Interviewer: What is the target?

Designer: It is ThiS, a small sulfur carrier in thiamine biosynthesis, from Fuerstiella marisgermanici. The site covers its C-terminal strand, the neighboring sheet, and nearby loops and helices.

Interviewer: Here is the target sequence: MIRIELNGEEKSVDPAWSIGDLLMDLGINNRYCAVERNMELVPREQHAECTLQPGDRIEIVTLVGGG

And here is the starting minibinder: DSSVVEFPIDSGDLSAEGLVRLAKSVAEELLEEARRNIREVERQYRIFFLFLIALVEVFRENYPDASEEELRELERRFRELLEEFERRLEEIAQ

Folding the sequences together gives this model.
């Protein structure tokens, strides 16, 4: 397991995970999300290829349907 | 999922004007959060930036035939909102 910072909080993740794997683990199944890694935007087409590293700072914002 | 920042988006007015109104409303909410915790001001900036990125995707999905000019105009308006948001965050942090 490696440690990352997700939205300001520590999280332990599998060292083989990509951002895509992280999103799936978080249950993010809508298409309106934006991800930043170490203060750089990660385009959606790169989510599956961007492998998480120890100490990565990840910010995720998602839009959900109104109630 | 408790560690994910989520913003509700209703299916009402998703036009450029509707999205700008929504962005202004969210900016005010994030400024209130920043006033409550001035040590996290930089994080509020990054959250608002990512929120605007996600709104562009909403526009693209709902208006796939929109011209490049229309998209650039929405992006310009969002950049103006982000710049104003940044200025207001700096005032809070001083």
């Amino acid at each position: 397991m490696i440690r990352i910072e997700l939205n300001g909080e520590e999280k332990s993740v599998d060292p083989a995970w990509s951002i895509g794997d992280l999103l799936m683990d978080l249950g993010i199944n809508n298409r309106y999300c934006a991800v930043e890694r170490n203060m750089e935007l990660v385009p959606r087409e790169q989510h599956a290829e961007c492998t998480l590293q120890p100490g990565d700072r990840i910010e995720i914002v998602t839009l959900v349907g109104g109630g | 999922d408790s560690s994910v920042v989520e913003f509700p988006i209703d299916s009402g007015d998703l036009s450029a004007e509707g999205l700008v109104r929504l962005a202004k409303s969210v900016a005010e909410e994030l400024l209130e959060e920043a006033r409550r915790n001035i040590r996290e001001v930089e994080r509020q900036y990054r959250i608002f930036f990512l929120f605007l990125i996600a709104l562009v995707e909403v526009f693209r999905e709902n208006y796939p035939d929109a011209s490049e000019e229309e998209l650039r105009e929405l992006e310009r308006r969002f950049r103006e909102l982000l710049e104003e948001f940044e200025r207001r965050l700096e005032e809070i942090a001083q």

How do they meet?

Designer: The binder's first strand pairs with the target's backbone at Thr62, Val64 and Gly66, while its second helix lies across the sheet. All structures and binding outcomes here are computed predictions, not measurements.

Interviewer: What happens with V5F, I9H and V58F?

Designer: The design ranks far worse, with no reliable pose. Originally, binder Val5 and Ile9 pair with the target's strand and rest on its Val61 and Leu63, while binder Val58 meets target Tyr32. Rings may fit these places poorly, but no single substitution can be blamed.

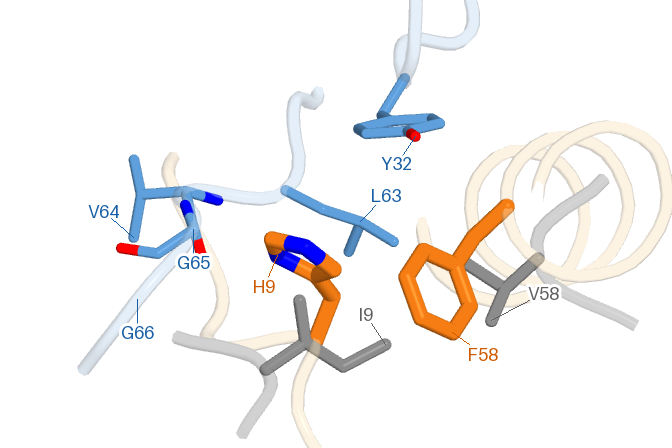
I9H and V58F near target Tyr32, Leu63 and Val64, with old side chains gray, new ones orange and target residues blue. Dashes in these pictures mark polar contacts in a single prediction; only those that persist from model to model count as bonds in the text.

Interviewer: And E42F, F51Q and E57N, in the second helix?

Designer: They are predicted to be strongly deleterious, leaving the placement uncertain. The binder's two glutamates only graze the target, but its Phe51 packs against target Leu63. A polar glutamine there plausibly weakens a hydrophobic patch.

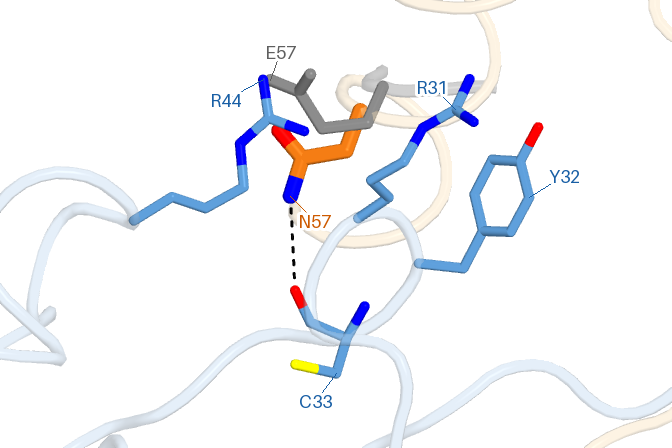
E57N beside target Arg31, Tyr32 and Arg44.

Interviewer: What about V4I with V58N?

Designer: That ranks worse. In the binder's opening loop, Ile4 keeps valine's contacts with target Leu26 and Ile28 but loses Thr62. Binder Asn58 still meets target Tyr32, though an amide may suit that ring less than valine does.

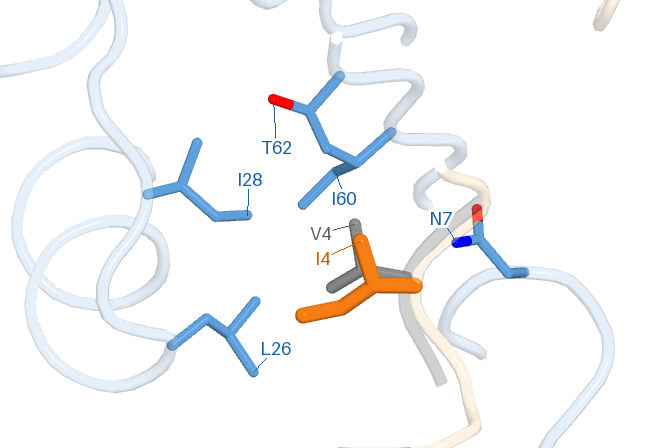
V4I near target Leu26, Ile28 and Thr62.

Interviewer: How do F7L, E42R and L55Y fare?

Designer: Far worse, and no dependable complex emerges. Binder Phe7 normally covers target Val61 within the paired strand, and leucine may fill that space less well. Alternatively, tyrosine could crowd the spot where binder Leu55 brushes target Leu63.

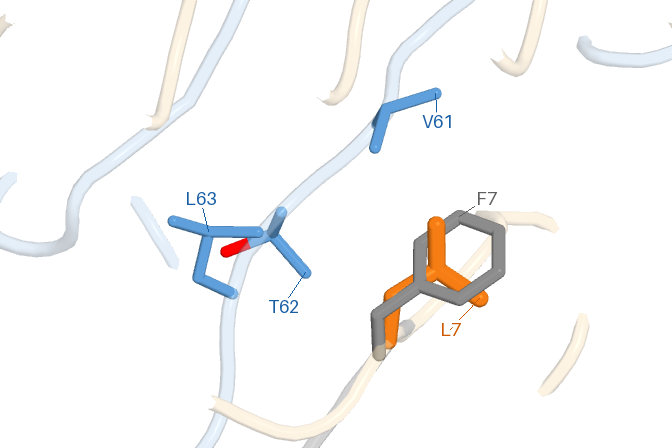
F7L against target Val61, Thr62 and Leu63.

Interviewer: What do E57F and E61V do?

Designer: The pair is predicted to be neutral. Binder Phe57 packs on target Tyr32 and Arg44, where glutamate hardly reaches. Binder Val61 keeps Tyr32 but gives up the salt bridge to target Arg31. The gain and loss may cancel.

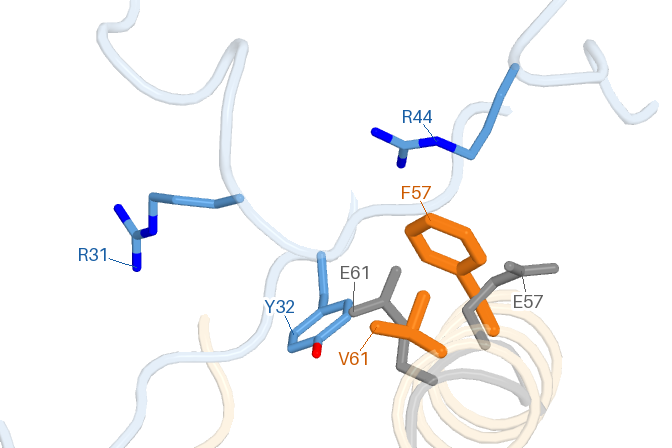
E61V and E57F near target Arg31, Tyr32 and Arg44.

Interviewer: And D1G with A54P?

Designer: It ranks about the same, so the start remains the running best. Binder residue 1 has little contact either way. Binder Pro54 keeps target Leu63 and adds Tyr32, while binder Ile9 loses its backbone bond to target Gly66. Proline usually strains a helix, yet no net penalty shows.

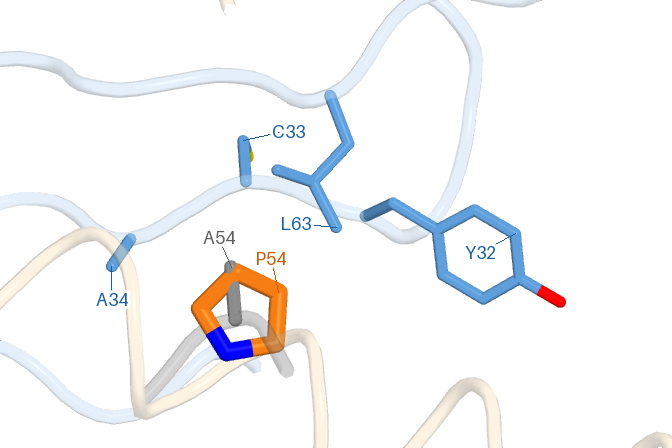
A54P near target Tyr32, Ala34 and Leu63.

Interviewer: What comes of V4E, R43Q and E57Y?

Designer: This design ranks better and becomes the running best. Binder Tyr57 settles against target Cys33, Ala34 and Arg44, a likely gain since its ring covers surface that glutamate leaves open. Binder Gln43 replaces a salt bridge to target Glu59 with a hydrogen bond and loses target Asn7. Binder Glu4 only skims valine's hydrophobic site. The credit cannot be divided.

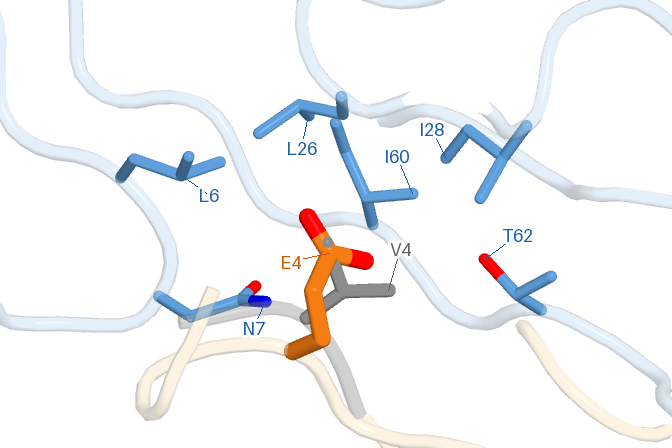
V4E near target Leu26, Ile28 and Ile60.

Interviewer: Building on that, what about V5H, R46Y and I53Y?

Designer: They are predicted to be highly deleterious, with no trustworthy pose. Tyrosine cannot reproduce binder Arg46's salt bridge to target Glu36. It may also be too bulky where binder Ile53 fits against target Ala34 and Leu41, and histidine could disturb the paired strand.

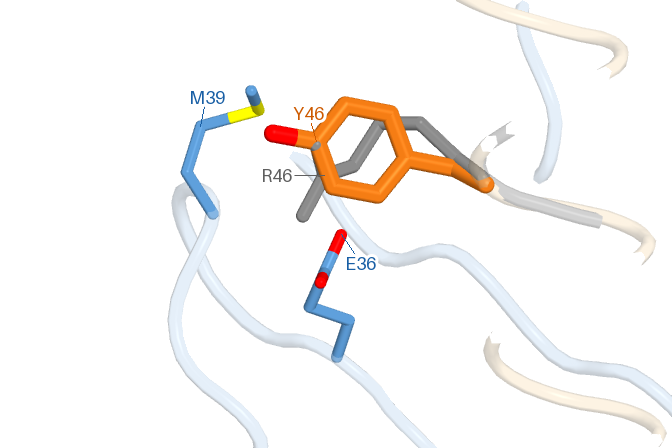
R46Y laid onto the earlier design's pose, near target Glu36 and Met39.

Interviewer: How about E4V, I47M and E61I?

Designer: The combination ranks worse. Binder Val4 regains target Leu26 and Ile28, but Met47 largely loses isoleucine's packing on target Val61. Binder Ile61 touches target Arg31 and Tyr32, yet forfeits glutamate's hydrogen bond to Tyr32 and salt bridge to target Arg44. Those losses seem to outweigh the recovery.

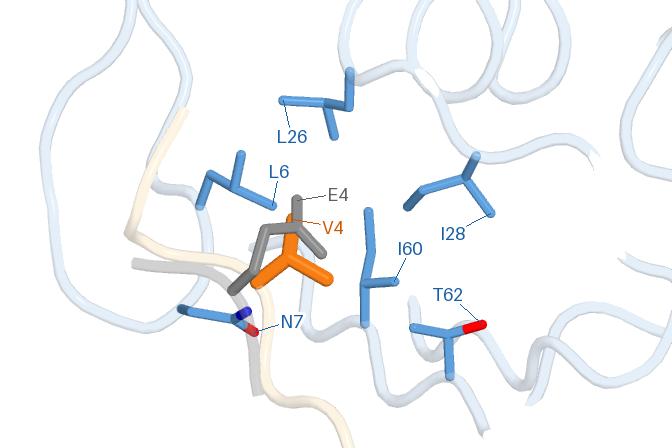
E4V near target Leu26, Ile28 and Ile60.

Interviewer: And E4Q, L50A and I53F?

Designer: That ranks far worse, and the binder finds no convincing position. Its Leu50 normally spans target Ala34, Glu36, Glu59 and Val61, so alanine probably leaves a central hollow. Phenylalanine could also crowd the neighboring site of binder Ile53.

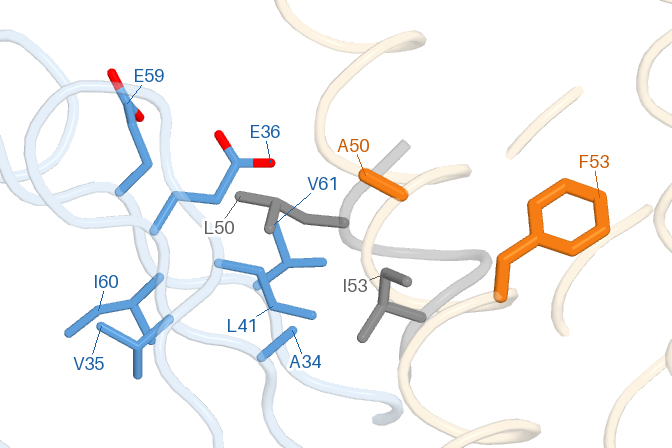
L50A and I53F over target Ala34, Glu36, Leu41 and Val61.

Interviewer: What do S3G and P8A do?

Designer: They are predicted to be deleterious. Binder Gly3 keeps the backbone bond to target Asn7, and Ala8, like proline, just brushes target Val64. The contacts don't explain the drop, though both substitutions could loosen the backbone.

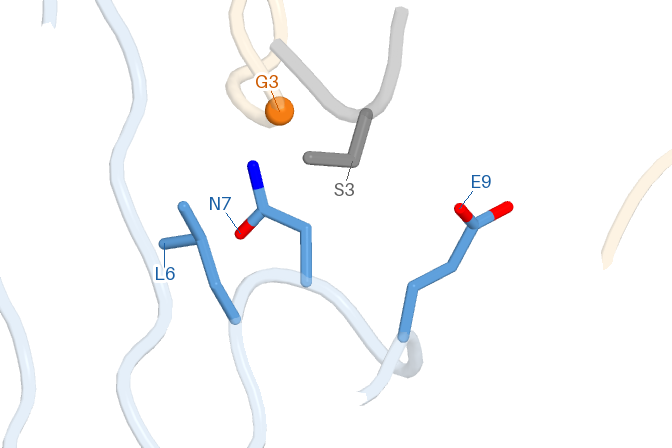
S3G beside target Leu6, Asn7 and Glu9.

Interviewer: What about S3N with V5A?

Designer: It ranks worse. Binder Asn3 adds a hydrogen bond to target Glu9, and Ala5 extends the backbone pairing to target Ile60. Added bonds evidently don't ensure a better ranking. Alanine's weaker preference for strands might matter.

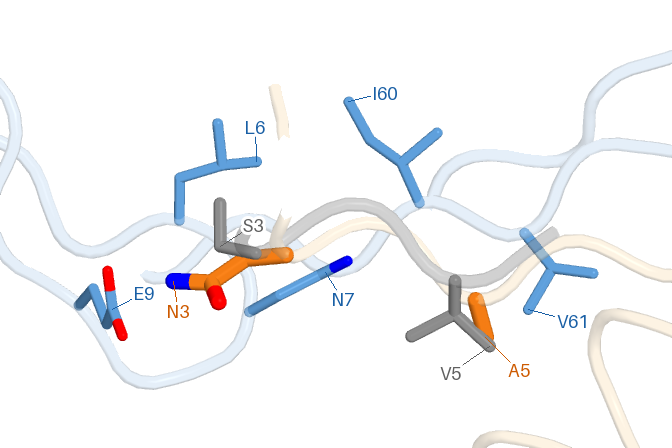
V5A and S3N near target Asn7, Glu9, Ile60 and Val61.

Interviewer: And R46Y with N62D?

Designer: The design ranks far worse, its pose unresolved. Again the binder lacks the arginine that pairs with target Glu36 and leans on Met39. Binder Asn62 hardly meets target Tyr32, so the arginine is the likelier cause.

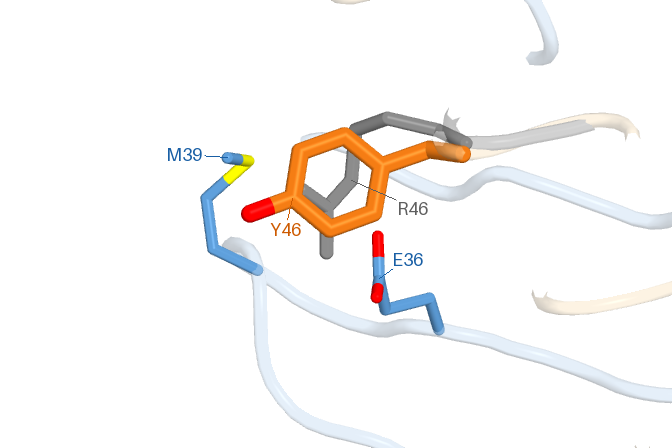
R46Y superimposed on the earlier design's pose, beside target Glu36 and Met39.

Interviewer: How do R46V and V58W fare?

Designer: They are predicted to be severely deleterious, again without a credible pose. Valine has neither the reach nor the charge for target Glu36, and tryptophan may overfill the space beside target Tyr32. Every design replacing binder Arg46 falls sharply, though each carries other changes.

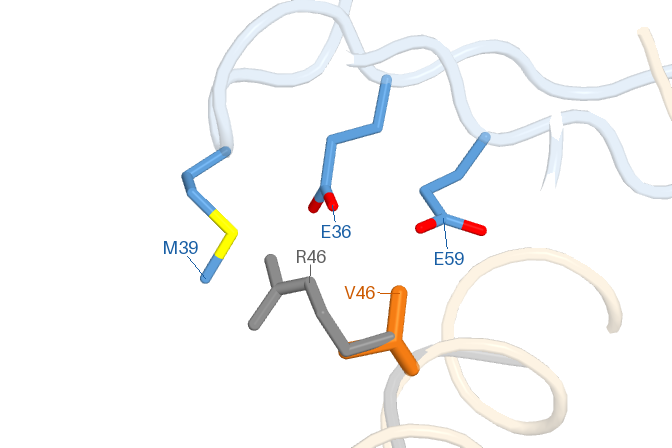
R46V placed on the earlier design's pose, near target Glu36, Met39 and Glu59.

Interviewer: What happens with V5I, P8V and F49M?

Designer: That ranks worse. Binder Ile5 adds contacts with target Asn7 and Ile60, Val8 packs on target Val64, and Met49, like phenylalanine, only grazes target Glu36. Binder Glu61 loses its hydrogen bond to target Tyr32, but the contacts offer no clear explanation.

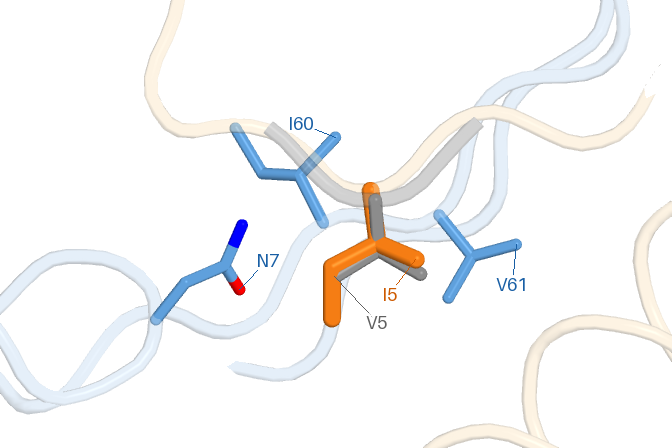
V5I near target Asn7, Ile60 and Val61.

Interviewer: And E4V with E61D?

Designer: The pair is predicted to be beneficial and becomes the running best. Binder Val4 nestles against target Leu26, Ile28 and Ile60, which glutamate only skims. The shorter Asp61 bridges to both target Arg31 and Arg44, where glutamate pairs with Arg44 alone. Binder Tyr57 also gains a hydrogen bond to that Arg44's backbone, and binder Arg60 a salt bridge to target Glu45. E4V also appears in a lower-ranking design, so its companions seem to matter.

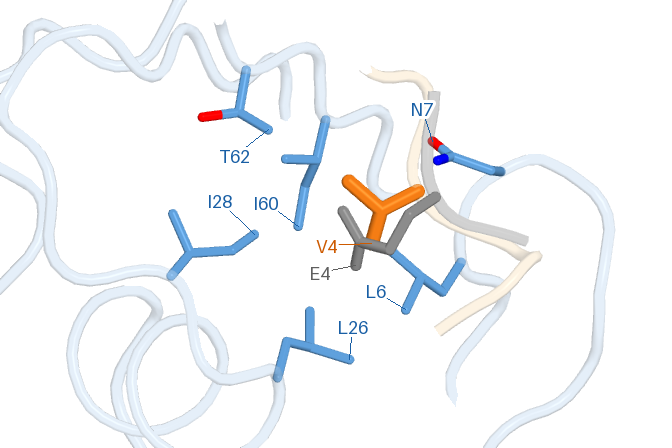
E4V among target Leu26, Ile28, Ile60 and Thr62.

Interviewer: Which design is best overall?

Designer: That last one, which ranks far better than the start and has a confidently predicted interface. It carries R43Q, E57Y and E61D, with binder Val4 restored: DSSVVEFPIDSGDLSAEGLVRLAKSVAEELLEEARRNIREVEQQYRIFFLFLIALVYVFRDNYPDASEEELRELERRFRELLEEFERRLEEIAQ

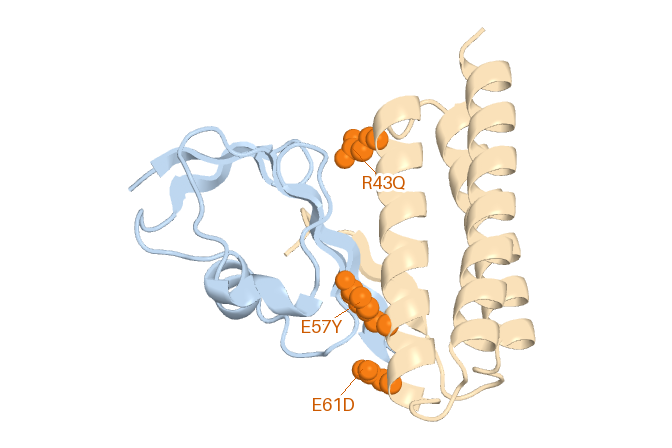
The final complex, with the target pale blue, the binder pale orange and side chains that differ from the start as orange spheres.

Interviewer: So what does this target want from a binder?

Designer: The predictions favor a strand paired with target Thr62 and Val64, with binder Val5, Phe7 and Ile9 covering target Val61 and Leu63, and a small hydrophobic residue at binder position 4. On the binder's helix, they favor hydrophobic Leu50, Phe51, Ile53 and Val58, an arginine at 46 for target Glu36, a tyrosine at 57 against target Cys33, Ala34 and Arg44, and a short acidic side chain at 61 for target Arg31 and Arg44.

Since the substitutions come in groups, the cautions are inferences. The predictions weigh against removing the charge at binder position 46, shrinking Leu50, making Phe51 polar, replacing Pro8, or putting bulky rings at binder positions 5, 53 and 58.